The target is a portion of beta-L-arabinobiosidase (HypBA2) from Bifidobacterium longum subsp. longum. Its site is a patch of strands and flanking loops that mixes charged, polar and aromatic side chains.

Target sequence: TNVDSASKSTTNVAKDADVTGTTYAEKDTNYPAKNAVDGKTVMESFWGTKGSENKTDTLNIKFKDGKQKIDDIRLYFYQSSSSQTISGYAEPANYKLEYQKDDGTWAPIADQVRTPNYAGANYNRIQFTPVETTTIRVTFTPQAGMAVGVKEIEAYNT

The binder is an antibody Fv, which starts as: VH: QVQLVQSGAEVKKPGASVKVSCKAFGYTFTGHYLHWVRQAPGQGLEWVGWINPNSGGTNYAQKFQGRVTMTRDTSISTAYMELSRLRSDDTAVYYCARVRWGYDAFDIWGQGTMVTVSS VL: DIQMTQSPSSVSASVGDRVTIACRASQSISSYLNWYQQRPGKAPQLLIYAASSLQSGVPSRFSGSGSGTDFTLTINSLQPEDFATYYCQQSYYTPWTFGGGTKLEIK

Binder residues are marked HC (heavy chain) or LC (light chain), and unmarked residues are the target's. Numbering is sequential along each chain, not by an antibody scheme. All structures and outcomes here come from computer predictions, not measurements. Each trial is compared with the baseline, the best design so far.

What happens when HC G57D and LC Q27E add negative charges to CDR-H2 and CDR-L1? Neither HC Gly57 nor LC Gln27 has a consistent contact with the target.

Prediction: The design scores far below the baseline and has no reliable placement on the target. Without trustworthy contacts, neither change can be singled out.

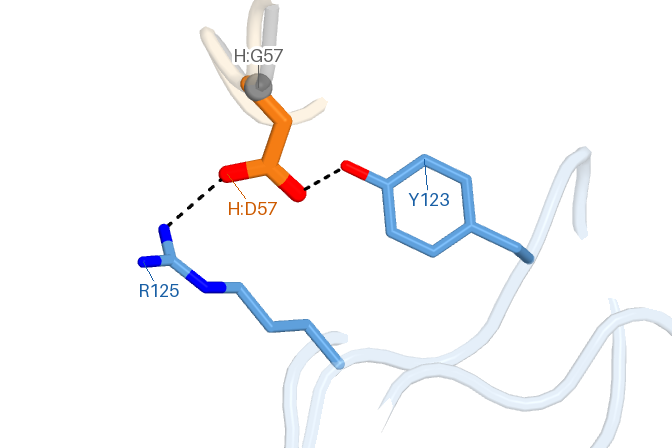
HC G57D with target Tyr123 and Arg125, the old binder overlaid on the new pose (old side chain gray, new orange, target residues blue). Throughout, dashed lines are the polar contacts of just the one model drawn; the text counts only contacts that most of the models share.

What if HC G57D comes with HC G31S and H32Y instead? In CDR-H1, HC Gly31 grazes Asn117, while HC His32 has no regular partner.

Prediction: Predicted affinity falls sharply. The binding pose is uncertain, so it cannot show what the larger CDR-H1 side chains do.

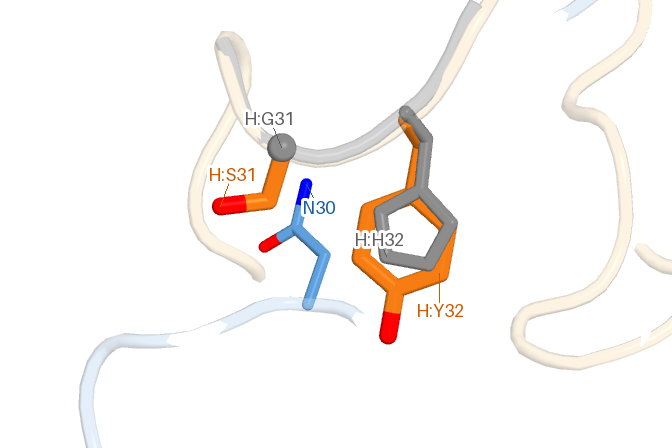
HC G31S and H32Y with target Asn30, the old binder overlaid on the new pose.

How does HC G57D fare alongside LC S31T? LC Ser31 hydrogen-bonds to the backbone of Trp106, and threonine keeps the hydroxyl while adding a methyl group.

Prediction: This pair greatly underperforms in silico. No dependable pose emerges, leaving the fate of that hydrogen bond unknown.

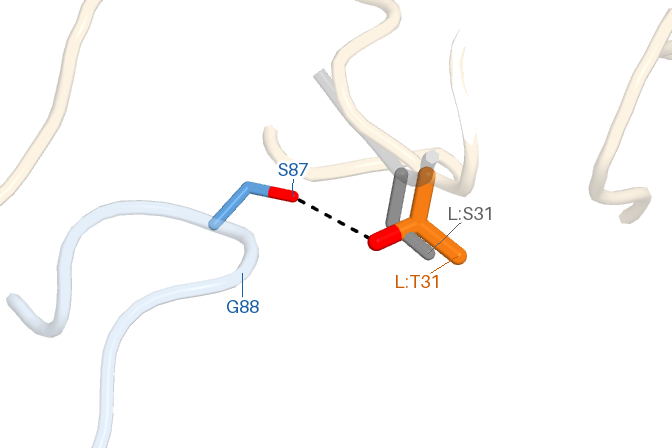
LC S31T with target Ser87 and Gly88, the old binder overlaid on the new pose.

What about HC G57D with LC S53R, which adds a positive charge to CDR-L2? LC Ser53 makes no lasting target contact.

Prediction: The design scores far below the baseline, with no settled pose. HC G57D is common to all four losses, which suggests that aspartate is poorly tolerated there, although it is not tested alone.

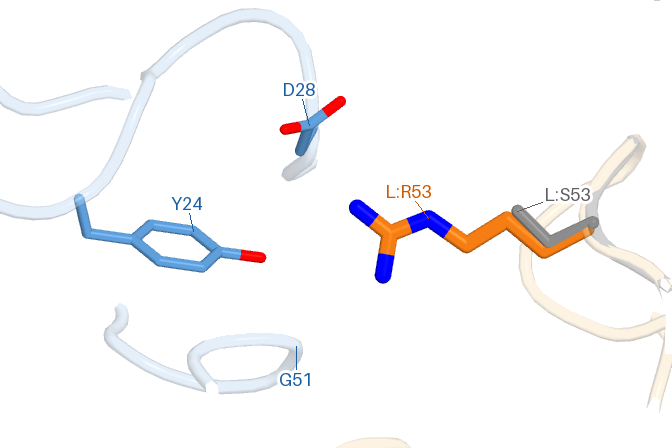
LC S53R with target Tyr24, Asp28 and Gly51, the old binder overlaid on the new pose.

What does one extra methyl group do in HC G102A? HC Gly102, in CDR-H3, lightly touches Pro108 and Gln112.

Prediction: Predicted affinity falls, and the starting design remains the baseline. The alanine packs against Gln112, but HC Trp101 loses Arg114 and HC Tyr103 loses Ala110. The methyl probably shifts the loop at its neighbours' expense.

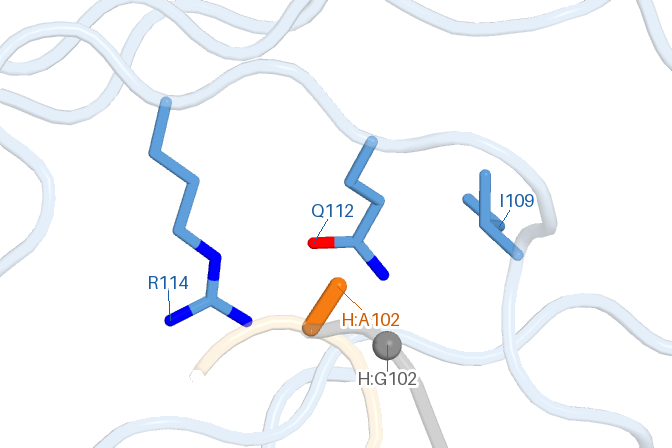
HC G102A with target Ile109, Gln112 and Arg114.

What follows from pairing LC S53R with LC Y92W? LC Ser53 has no steady partner, while LC Tyr92, in CDR-L3, rests against Lys96.

Prediction: The pair outperforms the baseline in silico, and both changes are carried forward. LC Trp92 lies across Lys96, Glu98 and Thr139, whereas LC Arg53 only brushes Ala110. The broader ring plausibly helps by covering more of the strands, though the two effects are not separated.

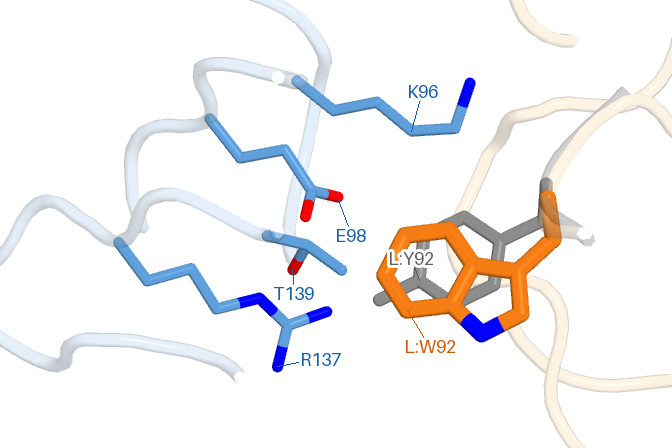
LC Y92W with target Lys96, Glu98, Arg137 and Thr139.

Suppose HC G57Y is added while LC R53S and W92Y restore the original light chain: how does that compare? HC Gly57 has no partner, LC Arg53 grazes Ala110, and LC Trp92 covers Lys96, Glu98 and Thr139.

Prediction: It scores below the baseline and is set aside. HC Tyr57 just reaches Ala93, LC Ser53 has no consistent contact, and LC Tyr92 only skims Lys96, Glu98, Arg137 and Thr139. Looser packing there may explain the drop, but any of the three changes could contribute.

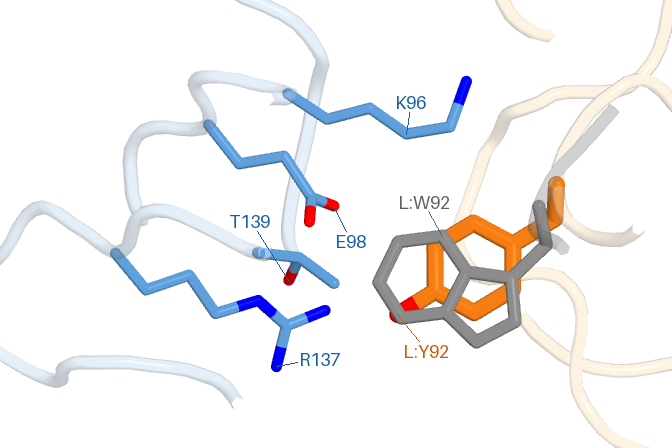
LC W92Y with target Lys96, Glu98, Arg137 and Thr139.

What is the effect of LC Y32Q, which trades a ring for a flexible amide? LC Tyr32, in CDR-L1, sits against Lys96, Glu98 and Pro108.

Prediction: Predicted affinity falls steeply, and the binder can no longer be placed with confidence. This single change suggests that the flat ring is an anchor, suited to the proline and the hydrocarbon stems of the charged residues.

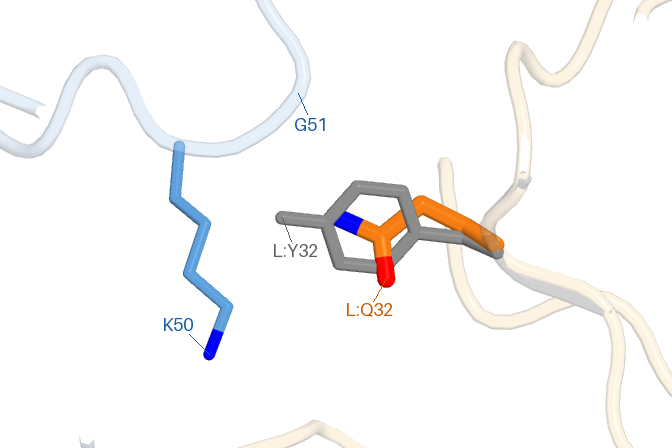
LC Y32Q with target Lys50 and Gly51, the old binder overlaid on the new pose.

How do HC G57N and W101Y fare together? HC Gly57 still lacks a partner, and HC Trp101, in CDR-H3, packs against Arg114, Asn117 and Tyr118.

Prediction: The design scores above the baseline and replaces it. HC Asn57 hydrogen-bonds to Gln143, and HC Tyr101 retains Asn117 and Tyr118. The HC Thr30 backbone gains a bond to Tyr118 and HC Trp50 meets Ala93, while LC Ser31 loses its Trp106 bond and LC Ala50 leaves Pro108. Either change could drive the gain. Since asparagine resembles aspartate in size, the earlier trouble at HC position 57 probably reflects charge.

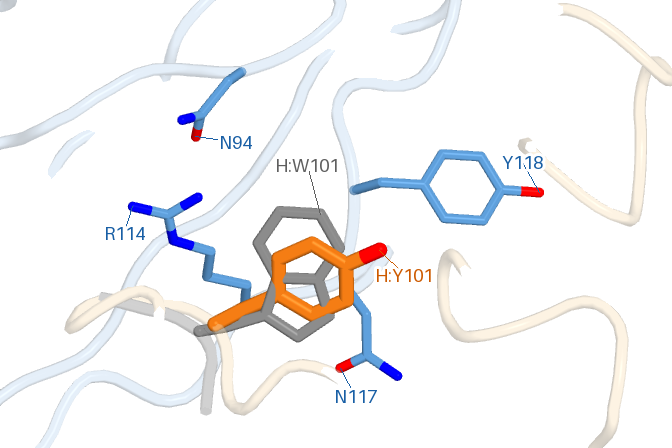
HC W101Y with target Asn94, Arg114, Asn117 and Tyr118.

What comes of combining HC R100W with LC Y93T and T94Y? HC Arg100 has no regular target contact, LC Tyr93 leans on Lys55 and Thr56, and LC Thr94 grazes Lys55.

Prediction: Predicted affinity rises, and all three changes join the baseline. LC Tyr94 packs against Thr141 and bonds to Lys55 through its own backbone, while LC Thr93 only brushes Lys55 and Thr56. Moving the ring along may suit this surface better. HC Trp100 has no steady partner but could act indirectly, as HC Tyr101 now reaches Arg114.

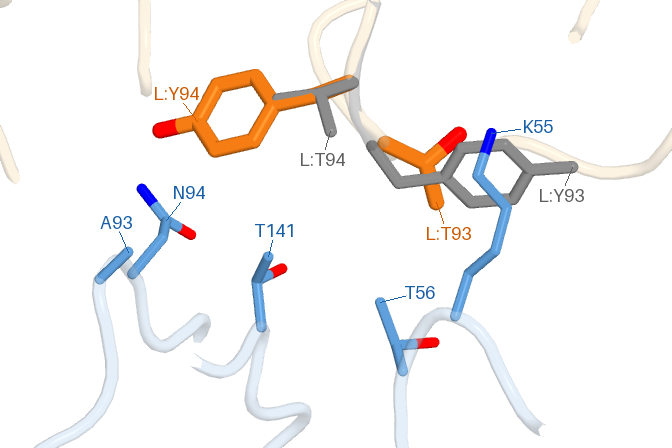
LC T94Y and Y93T with target Lys55, Thr56, Ala93, Asn94 and Thr141.

Where do LC R53M and S91Y lead? LC Arg53 lightly touches Ala110, and the backbone of LC Ser91, in CDR-L3, hydrogen-bonds to Lys96.

Prediction: The pair underperforms in silico by a wide margin and yields no reliable pose. A bulky ring may crowd the region around Lys96, although removing the arginine could also matter.

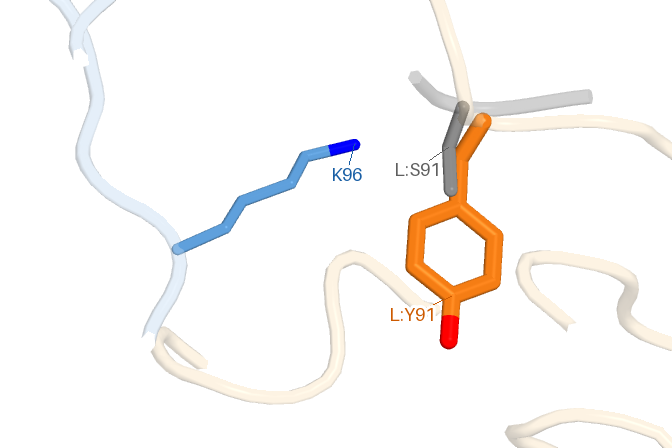
LC S91Y with target Lys96.

How does the smaller, more polar ring of HC Y101H compare? HC Tyr101 lies against Arg114, Asn117 and Tyr118.

Prediction: The design scores about level with the baseline, so tyrosine stays. Histidine keeps the packing against Asn117 and Tyr118 but not Arg114. Perhaps in compensation, HC Tyr33 bonds to the Ala93 backbone and LC Arg53 forms a salt bridge with Asp111.

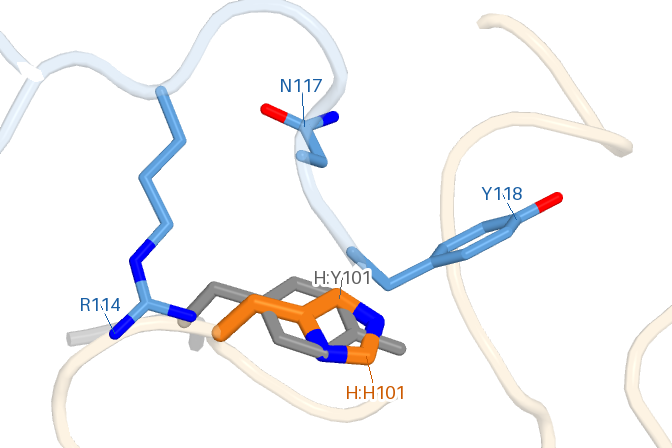
HC Y101H with target Arg114, Asn117 and Tyr118.

What does HC G102A do now that the two residues before it have changed? HC Gly102 here skims Gln112 and Arg114.

Prediction: It underperforms in silico, and glycine is kept. Alanine again packs against Gln112. HC Asn54 bonds to Tyr118, HC Tyr103 bonds to the Ile109 backbone, and LC Arg53 settles on Ala110. However, HC Thr30 and HC Asn52 lose their bonds to Tyr118, and HC Tyr33 loses its packing on Ala93. Glycine seems to allow a better overall fit.

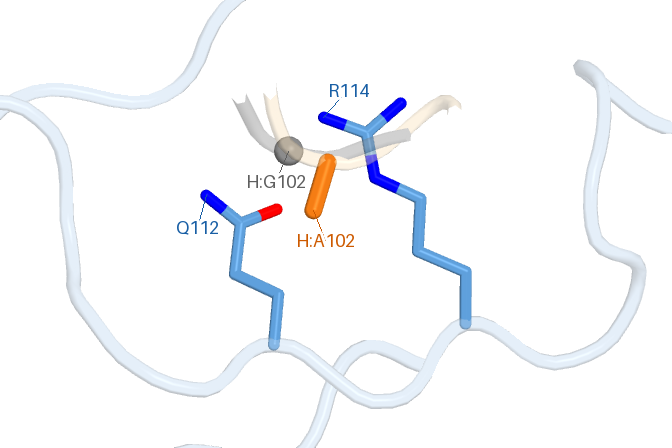
HC G102A with target Gln112 and Arg114.

What happens with LC W96Y, an aromatic swap in CDR-L3? LC Trp96 makes only glancing contact with Asn94.

Prediction: Predicted affinity is essentially unchanged, and the baseline stands. The tyrosine grazes Asn94 and Lys96. HC Asn54 takes over Tyr118 from HC Thr30 and HC Asn52, and HC Tyr33 bonds to the Ala93 backbone. With so little direct contact, either ring apparently serves.

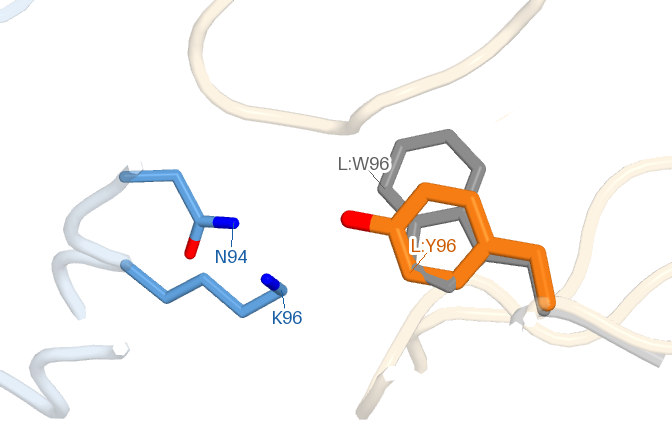
LC W96Y with target Asn94 and Lys96.

What if HC V99I accompanies HC Y101H in CDR-H3? HC Val99 has no consistent target contact, while HC Tyr101 meets Arg114, Asn117 and Tyr118.

Prediction: The pair roughly ties the baseline in silico and is not adopted. HC Ile99 finds no partner. HC His101 keeps Asn117 and Tyr118, and its backbone bonds to Arg114. HC Tyr103 bonds to the backbones of Ile109 and Gln112, HC Asn54 replaces HC Asn52 at Tyr118, and HC Tyr33 stops packing against Ala93. These exchanges appear to cancel out.

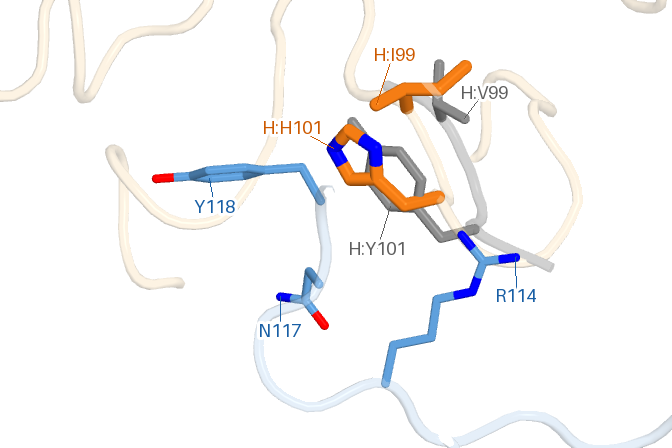
HC Y101H and V99I with target Arg114, Asn117 and Tyr118.

The best design overall comes from the tenth trial and scores far above the start. It carries HC G57N, R100W and W101Y with LC S53R, Y92W, Y93T and T94Y.

Final sequence: VH: QVQLVQSGAEVKKPGASVKVSCKAFGYTFTGHYLHWVRQAPGQGLEWVGWINPNSGNTNYAQKFQGRVTMTRDTSISTAYMELSRLRSDDTAVYYCARVWYGYDAFDIWGQGTMVTVSS VL: DIQMTQSPSSVSASVGDRVTIACRASQSISSYLNWYQQRPGKAPQLLIYAASRLQSGVPSRFSGSGSGTDFTLTINSLQPEDFATYYCQQSWTYPWTFGGGTKLEIK

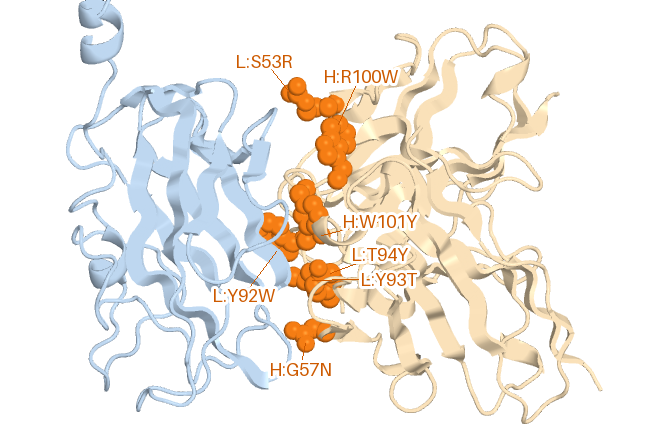
The whole final complex, with the target pale blue, the binder pale orange and side chains that differ from the start as orange spheres.

For this target, the predictions favor aromatic cover over Lys96 and Glu98, bordered by polar partners. LC Tyr32 has the clearest support, and a broad LC Trp92 extends the cover to Thr139. HC Asp104 and the LC Ser91 backbone hold Lys96, while LC Ser30 bonds to Glu98. Nearby, the favored design sets LC Tyr94 against Thr141 and pairs LC Asp1 with Lys55.

At Asn117 and Tyr118, the favored designs have a ring at HC position 101, where tyrosine and histidine perform alike, supported by hydrogen bonds from CDR-H1 and CDR-H2. They also have glycine at HC position 102 and a neutral amide at HC position 57, facing Gln143. All the retained changes arrive in groups, so their individual worth is inferred.

The predictions argue against glutamine at LC position 32 and alanine at HC position 102. On evidence from combined changes, they also discourage aspartate at HC position 57 and, less certainly, bulk at LC position 91.